A histidine in a helical stretch near the N terminus marks the binding site on this target, a (2Fe-2S) ferredoxin domain-containing protein from Anaerotruncus. The binder is an antibody Fv. All structures and binding effects described here, however plausible, are computed predictions rather than measurements.

Target sequence, possibly one domain of the protein: MKVLICIGSACHVNGSYRVRERFAELVRQNHLEDRVQLGSSICLGHCDQGVSIQVDGRLITGVTPENAESVFENHILKEAG

Starting Fv: VH: QVQLQQSGPEDVKPGASVKISCKASGYSITSSHAVWNWVKQSPGKGLEWLAHILVSGVSYYNPSLKSRATLTVDKSSSTVYLELRSLTSEDSSVYYCARGDSSTDVRGMDYWGQGTTVTVSS VL: DIVMTQTPSSLPVSLGDQASISCRSSQSVEFDEDNTFLEWYLQKPGQSPKLLIYKASNRLSGVPDRFSGSGSGTDFTLKISRVEAEDLGIYYCFQLLEDPFTFGAGTKLELK

Heavy- and light-chain residues carry the prefixes H: and L:, numbered sequentially along each chain; unprefixed residues belong to the target. Each candidate is made from, and compared with, the current lead, initially the starting Fv.

The first candidate combines H:Arg107→Lys in CDR-H3, where the backbone hydrogen-bonds to Ser9, with L:Phe37→Trp in CDR-L1, where the ring rests against His12. Due to this pair, the predicted interaction is severely undermined. No reliable binding arrangement emerges, so neither substitution can be singled out.

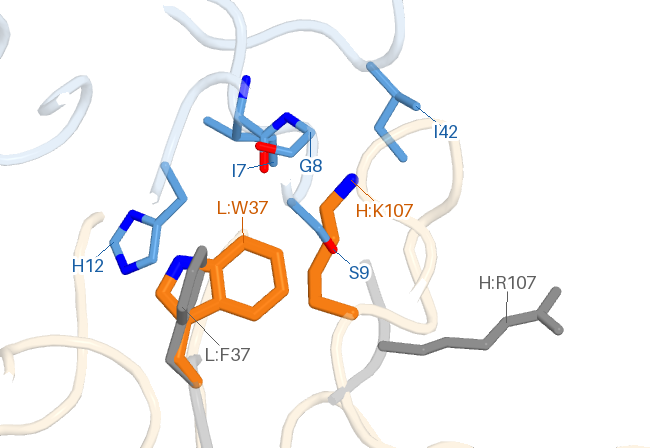
H:Arg107→Lys and L:Phe37→Trp, overlaid on the earlier pose near Ile7, Ser9 and His12, with old side chains gray, new ones orange and target residues blue. Only one of the repeated predictions is pictured each time, with dashes for its possible hydrogen bonds; the description keeps to bonds found in a majority of the models.

The next candidate carries H:Thr104→Val, H:Arg107→Thr, L:Asn35→Asp and L:Leu96→Asn. H:Thr104 grazes Ile42, L:Asn35 lies against Ile7 and hydrogen-bonds to Ser40, and the backbones of H:Arg107 and L:Leu96 bond to Ser9 and His12, respectively. Put simply, the set is predicted to make the binder stick far less tightly. The complex cannot be placed with confidence; one possible cause is that aspartate brings a charge beside Ile7 while removing a hydrogen-bond donor.

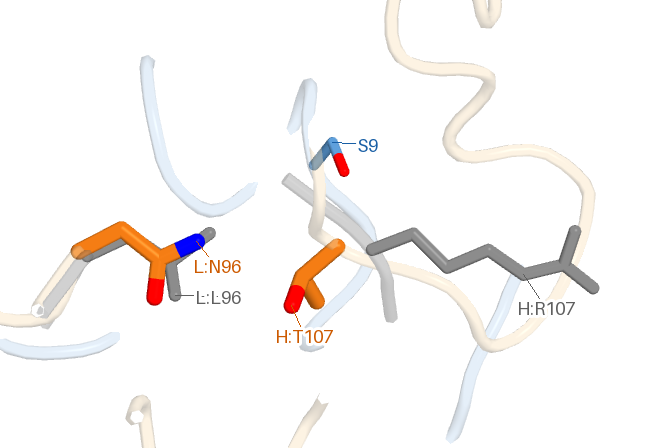
H:Arg107→Thr and L:Leu96→Asn, overlaid on the earlier pose, with Ser9 drawn.

H:Arg107→Thr recurs alongside H:Val58→Thr, H:Ser103→Arg and H:Asp105→Ser. H:Val58, in CDR-H2, skims Val13 and Asn14; in CDR-H3, H:Ser103 brushes Ile42 and H:Asp105 presses against it. In this mutant, predicted target binding is enhanced, and all four substitutions enter the current lead. H:Thr107 keeps the backbone bond to Ser9, which evidently does not require arginine, while the other new residues make only glancing contacts. H:Ser32 now meets Asp48, and H:Val35 and H:Ser102 reach Ala10, although H:Ser102 loses its bond to the Ser9 backbone. The gain may reflect a subtle reseating of the heavy-chain loops.

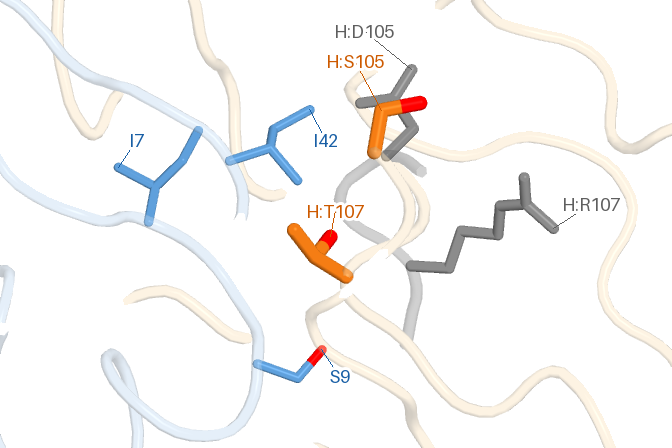
H:Arg107→Thr and H:Asp105→Ser with Ile7, Ser9 and Ile42.

H:Val35→Ile enlarges a CDR-H1 residue nestled against Ser9, Ala10 and Val13, while L:Phe101→Ile removes a CDR-L3 ring from His12. Due to these substitutions, the modelled interaction is undermined. H:Ile35 keeps the same partners, but L:Ile101 scarcely reaches His12, suggesting that a branched aliphatic group substitutes poorly for the broad aromatic face.

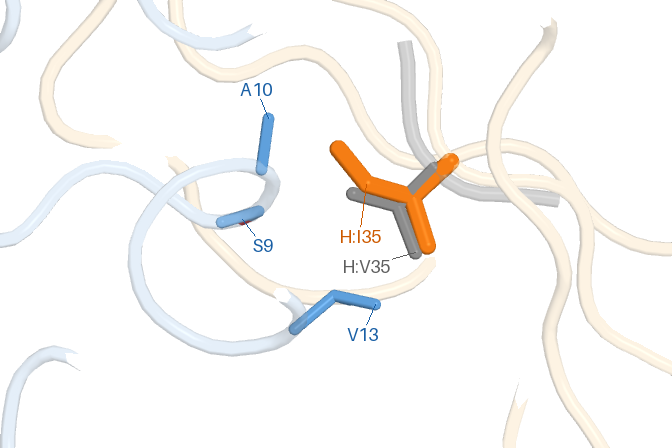
H:Val35→Ile with Ser9, Ala10 and Val13.

Another candidate introduces H:His52→Lys, H:Ser102→Lys, L:Phe31→Tyr and L:Leu97→Val. H:His52 contacts Val13, H:Ser102 lies along Gly8, Ser9 and Ala10, and L:Phe31 sits among Ile7, Ser16, Tyr17 and Arg20. L:Leu97 touches Tyr17 and bonds to His12 through its backbone. In short, this binder is expected to hold the target much less tightly. It finds no dependable pose, perhaps because long, charged lysines suit neither nonpolar Val13 nor the close approach to Gly8.

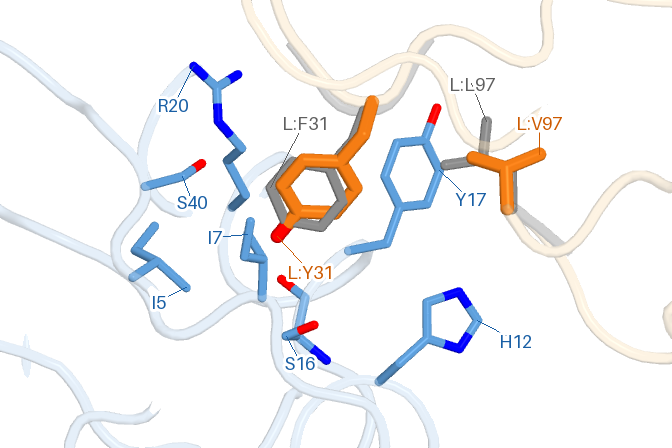
L:Phe31→Tyr and L:Leu97→Val with Ile7, His12, Ser16, Tyr17 and Arg20.

H:Val35→Leu, at the Ser9, Ala10 and Val13 patch, is paired with H:Asp101→Glu, which lengthens a residue just within reach of Ser9. The mutant shows diminished predicted binding. H:Glu101 remains peripheral, and H:Leu35 loses Ala10. Although L:Phe37 gains Ile7, H:Ser102 leaves Ala10 and H:Ser32 leaves Asp48, as if the added bulk nudges the heavy chain away.

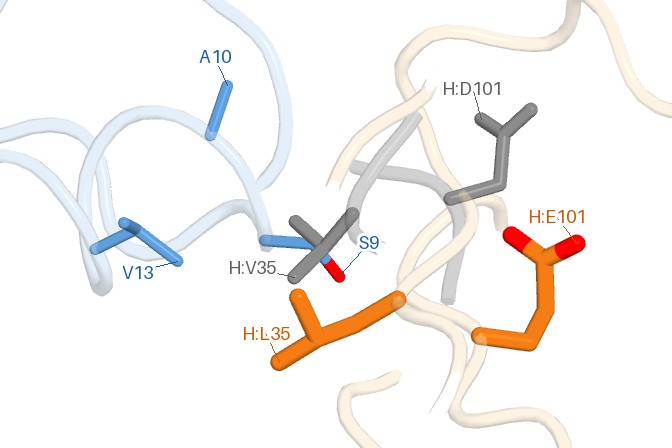
H:Val35→Leu and H:Asp101→Glu with Ser9, Ala10 and Val13.

H:Val35→Tyr and H:Ser102→Leu replace two residues that share Ser9 and Ala10, accompanied by H:Thr58→Phe at the fringe of Val13 and Asn14. Due to the three together, the computed interaction is badly undermined. No credible complex forms. Each substitution adds volume, so crowding against the helix is a reasonable inference.

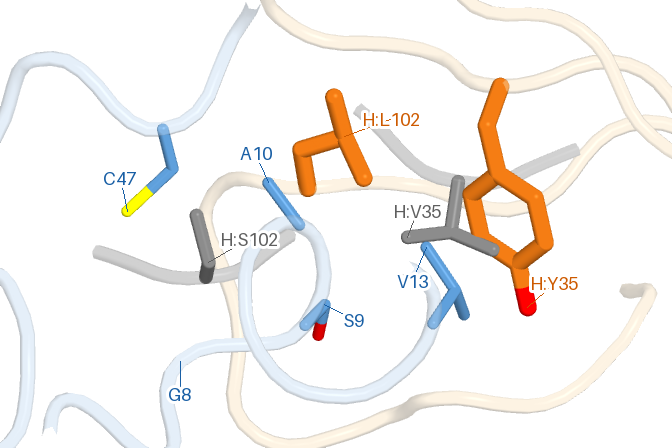
H:Ser102→Leu and H:Val35→Tyr with Gly8, Ser9, Ala10 and Val13.

The reversions H:Arg103→Ser and H:Ser105→Asp, both at residues skirting Ile42, are joined by L:Glu30→Arg, which grazes Tyr17. Put simply, the binder is predicted to stick about as before, and the current lead stands. All three contacts stay marginal, consistent with exposed positions that tolerate changes of charge.

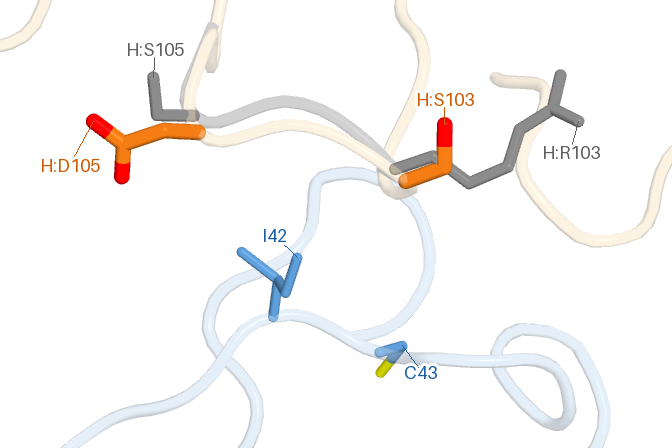
H:Arg103→Ser and H:Ser105→Asp with Ile42 and Cys43.

H:Ser105→Asp, beside Ile42, is next combined with H:Thr58→Val, beside Val13 and Asn14. For this mutant, modelled binding is diminished. H:Asp105 now leans on Ile42, while H:Val58 remains a faint contact. Because the preceding candidate tolerates the aspartate, suspicion falls on losing the threonine hydroxyl near polar Asn14, though placing a carboxylate against Ile42 could also contribute.

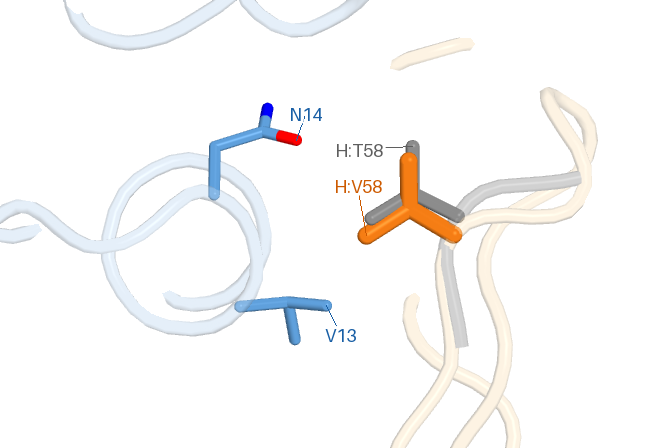
H:Thr58→Val with Val13 and Asn14.

The following candidate carries H:Val35→Glu, H:Thr58→Met, H:Asp101→Asn and L:Phe31→Thr. The heavy-chain residues being replaced lie along the helix from Ser9 to Asn14, and L:Phe31 spans Ile7, Ser16, Tyr17 and Arg20. Due to this set, the predicted interaction is undermined. The Fv docks differently: H:Glu35 hydrogen-bonds to Ser9, H:Met58 meets His12 and Tyr17, H:Asn101 has no lasting contact, and L:Thr31 moves to Gln54. Removing two hydrophobic anchors plausibly releases the original orientation.

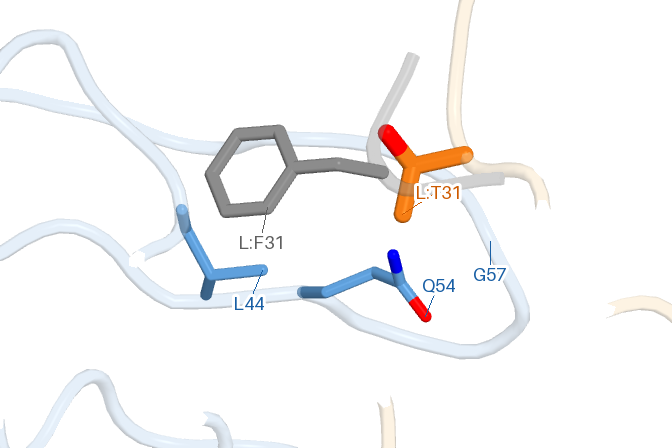
L:Phe31→Thr with Leu44, Gln54 and Gly57, the earlier binder overlaid on this candidate's pose.

H:His52→Leu alters a contact with Val13, while L:Leu96→Thr and L:Phe101→Asn alter residues that engage His12 by backbone bond and ring packing, respectively. Simply stated, the binder is expected to stick far less tightly. H:Leu52 and L:Thr96 retain their contacts, but L:Asn101 disengages. H:Ser102 also lets go of Ser9 and Ala10, and L:Glu98 of Tyr17. The missing aromatic ring is again a likely contributor.

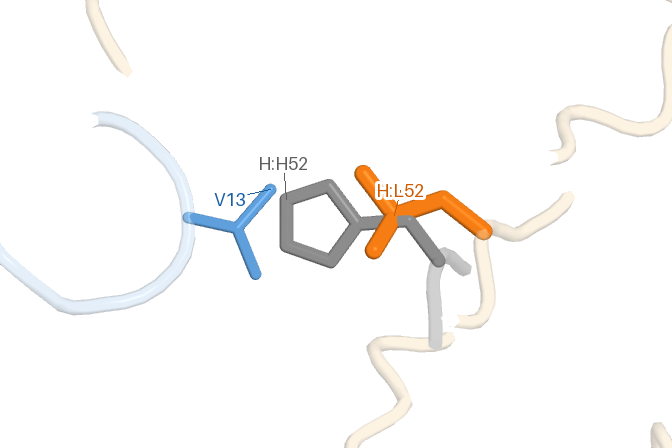
H:His52→Leu with Val13.

H:Leu54→Val shortens a CDR-H2 side chain covering Ala10 and Val13, in combination with H:Thr58→Asn at the edge of Asn14 and L:Phe37→Trp against His12. Predicted binding of the mutant is diminished. Yet H:Val54 keeps both partners, H:Asn58 hydrogen-bonds to Asn14, and L:Trp37 touches Ile7 as well as His12. The contacts do not explain the loss.

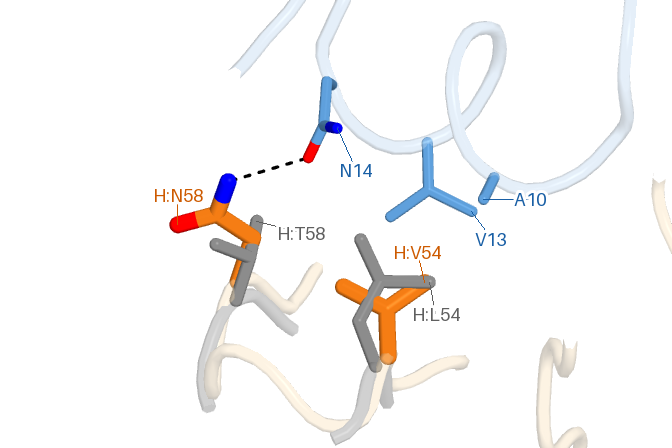
H:Leu54→Val and H:Thr58→Asn with Ala10, Val13 and Asn14.

H:Ser32→Gly removes a CDR-H1 side chain lying against Asp48, and L:Phe101→Trp enlarges the ring at His12. Due to this pair, the predicted interaction is reinforced, and both pass into the current lead. L:Trp101 settles against Val13, H:Gly32 only brushes Ala10 and Asp48, and the H:Val106 backbone gains a bond to Ser9. An indole covering nonpolar Val13 fits the earlier losses with smaller, nonaromatic residues, although glycine may share the credit.

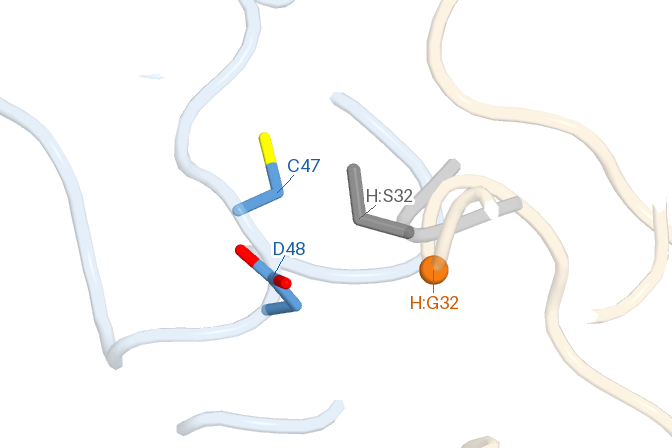
H:Ser32→Gly with Cys47 and Asp48.

H:Gly32→Leu, near Ala10 and Asp48, is tested with L:Phe37→Tyr, L:Lys55→Arg and L:Leu96→Ala. L:Phe37 and the L:Leu96 backbone engage His12, while L:Lys55 in CDR-L2 grazes Ile7. Put simply, the set is predicted to loosen the binder's hold greatly. Contacts nevertheless multiply: H:Leu32 meets Asp48, L:Arg55 meets Ile42, and L:Tyr37 bonds to the Ile7 backbone while keeping His12. L:Ala96 retains its backbone bond. The cause is unclear, though leucine against a carboxylate and arginine against isoleucine are both poor chemical matches.

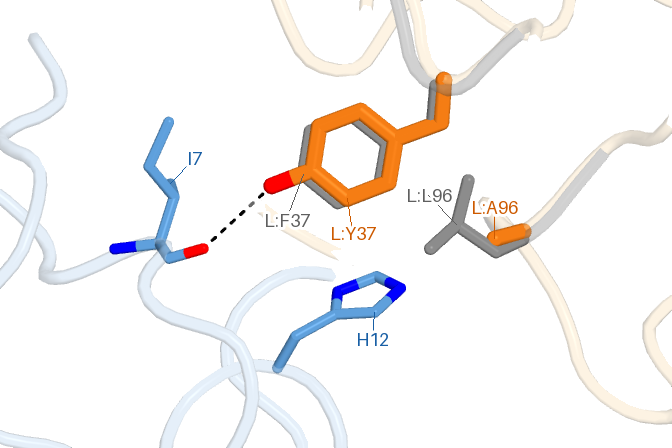
L:Phe37→Tyr and L:Leu96→Ala with Ile7 and His12.

H:Ala34→Leu changes a CDR-H1 residue with no persistent target contact, and L:Glu30→Leu one at the margin of Tyr17. In the mutant, computed binding is essentially preserved, and neither is adopted. H:Leu34 stays off the target and L:Leu30 still only skims Tyr17, so the added hydrophobic surface apparently has little to cover.

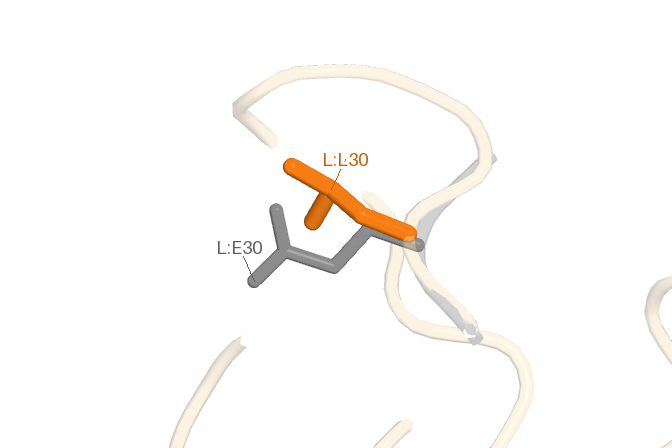
L:Glu30→Leu, with no target residue close enough to be drawn.

H:Ala34→Leu returns with H:Gly100→Pro, at a CDR-H3 residue just touching Ser9, and L:Leu60→Phe, at a CDR-L2 residue away from the target. Due to these substitutions, the modelled interaction is reinforced, and all three join the current lead. H:Pro100 rests on Ser9, whereas H:Leu34 and L:Phe60 make no stable contact. H:Val106 gains Ile7 but loses its bond to Ser9, and H:Ser102 leaves Gly8. Proline may both fill space and stiffen the loop, though indirect effects of its companions cannot be excluded.

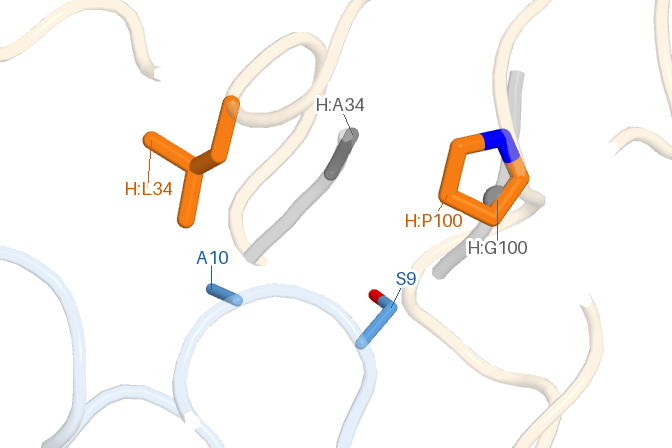
H:Gly100→Pro and H:Ala34→Leu with Ser9 and Ala10.

H:Pro100→Val, against Ser9, is combined with L:Phe31→Asp, at the residue that packs among Ile7, Ser16, Tyr17 and Arg20 and bonds to Arg20 through its backbone. Put simply, this binder is predicted to stick far less tightly. No trustworthy pose remains. A possible salt bridge to Arg20 probably cannot compensate for the lost ring, and losing the proline constraint may add to the cost.

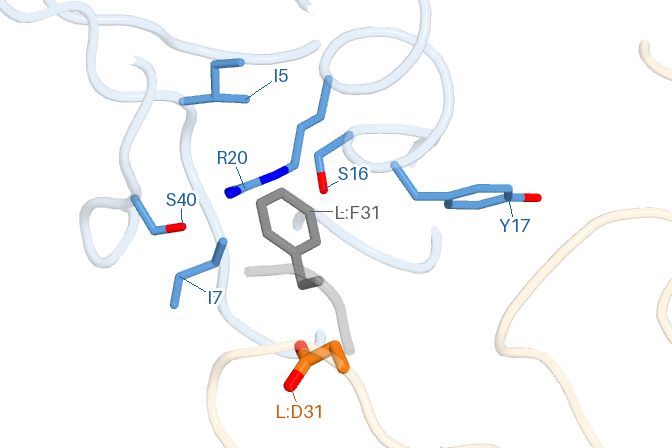
H:Pro100→Val's companion substitution L:Phe31→Asp with Ile7, Ser16, Tyr17, Arg20 and Ser40.

The best design overall has a confidently modelled interface and far better predicted binding than the starting Fv. It carries H:Ser32→Gly, H:Ala34→Leu, H:Val58→Thr, H:Gly100→Pro, H:Ser103→Arg, H:Asp105→Ser, H:Arg107→Thr, L:Leu60→Phe and L:Phe101→Trp.

Its sequence is: VH: QVQLQQSGPEDVKPGASVKISCKASGYSITSGHLVWNWVKQSPGKGLEWLAHILVSGTSYYNPSLKSRATLTVDKSSSTVYLELRSLTSEDSSVYYCARPDSRTSVTGMDYWGQGTTVTVSS VL: DIVMTQTPSSLPVSLGDQASISCRSSQSVEFDEDNTFLEWYLQKPGQSPKLLIYKASNRFSGVPDRFSGSGSGTDFTLKISRVEAEDLGIYYCFQLLEDPWTFGAGTKLELK

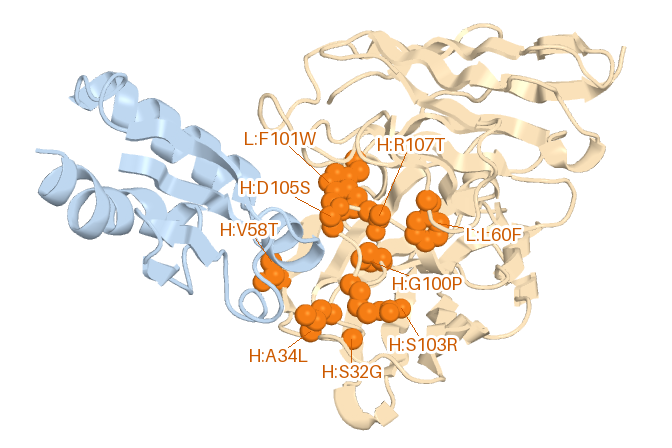
The whole final complex, with the target pale blue, the binder pale orange and side chains that differ from the start as orange spheres.

Although no substitution is tested alone, the predictions favor a closely fitted, largely nonpolar cover for Ser9, Ala10 and Val13: compact valine at H:35, histidine at H:52, leucine at H:54, proline at H:100 and a large aromatic at L:101. On the other side of the site, they favor phenylalanine at L:31, among Ile7, Ser16, Tyr17 and Arg20, and at L:37, against Ile7 and His12, with H:Val106 also covering Ile7 and L:Leu97 and L:Glu98 meeting Tyr17. Hydrogen bonds from L:Asp32 and L:Asn35 to Ser40, and from the L:Leu96 backbone to His12, complete the interface.

The predictions also lean toward small residues at H:32 and H:102 and threonine at H:58, while L:30 appears permissive. They disfavor added bulk or charge against the Ser9 to Val13 stretch, replacement of L:Phe31, and loss of the ring at L:101. Extra contacts alone do not improve predicted binding; matching the shape and polarity of the target surface appears to matter more.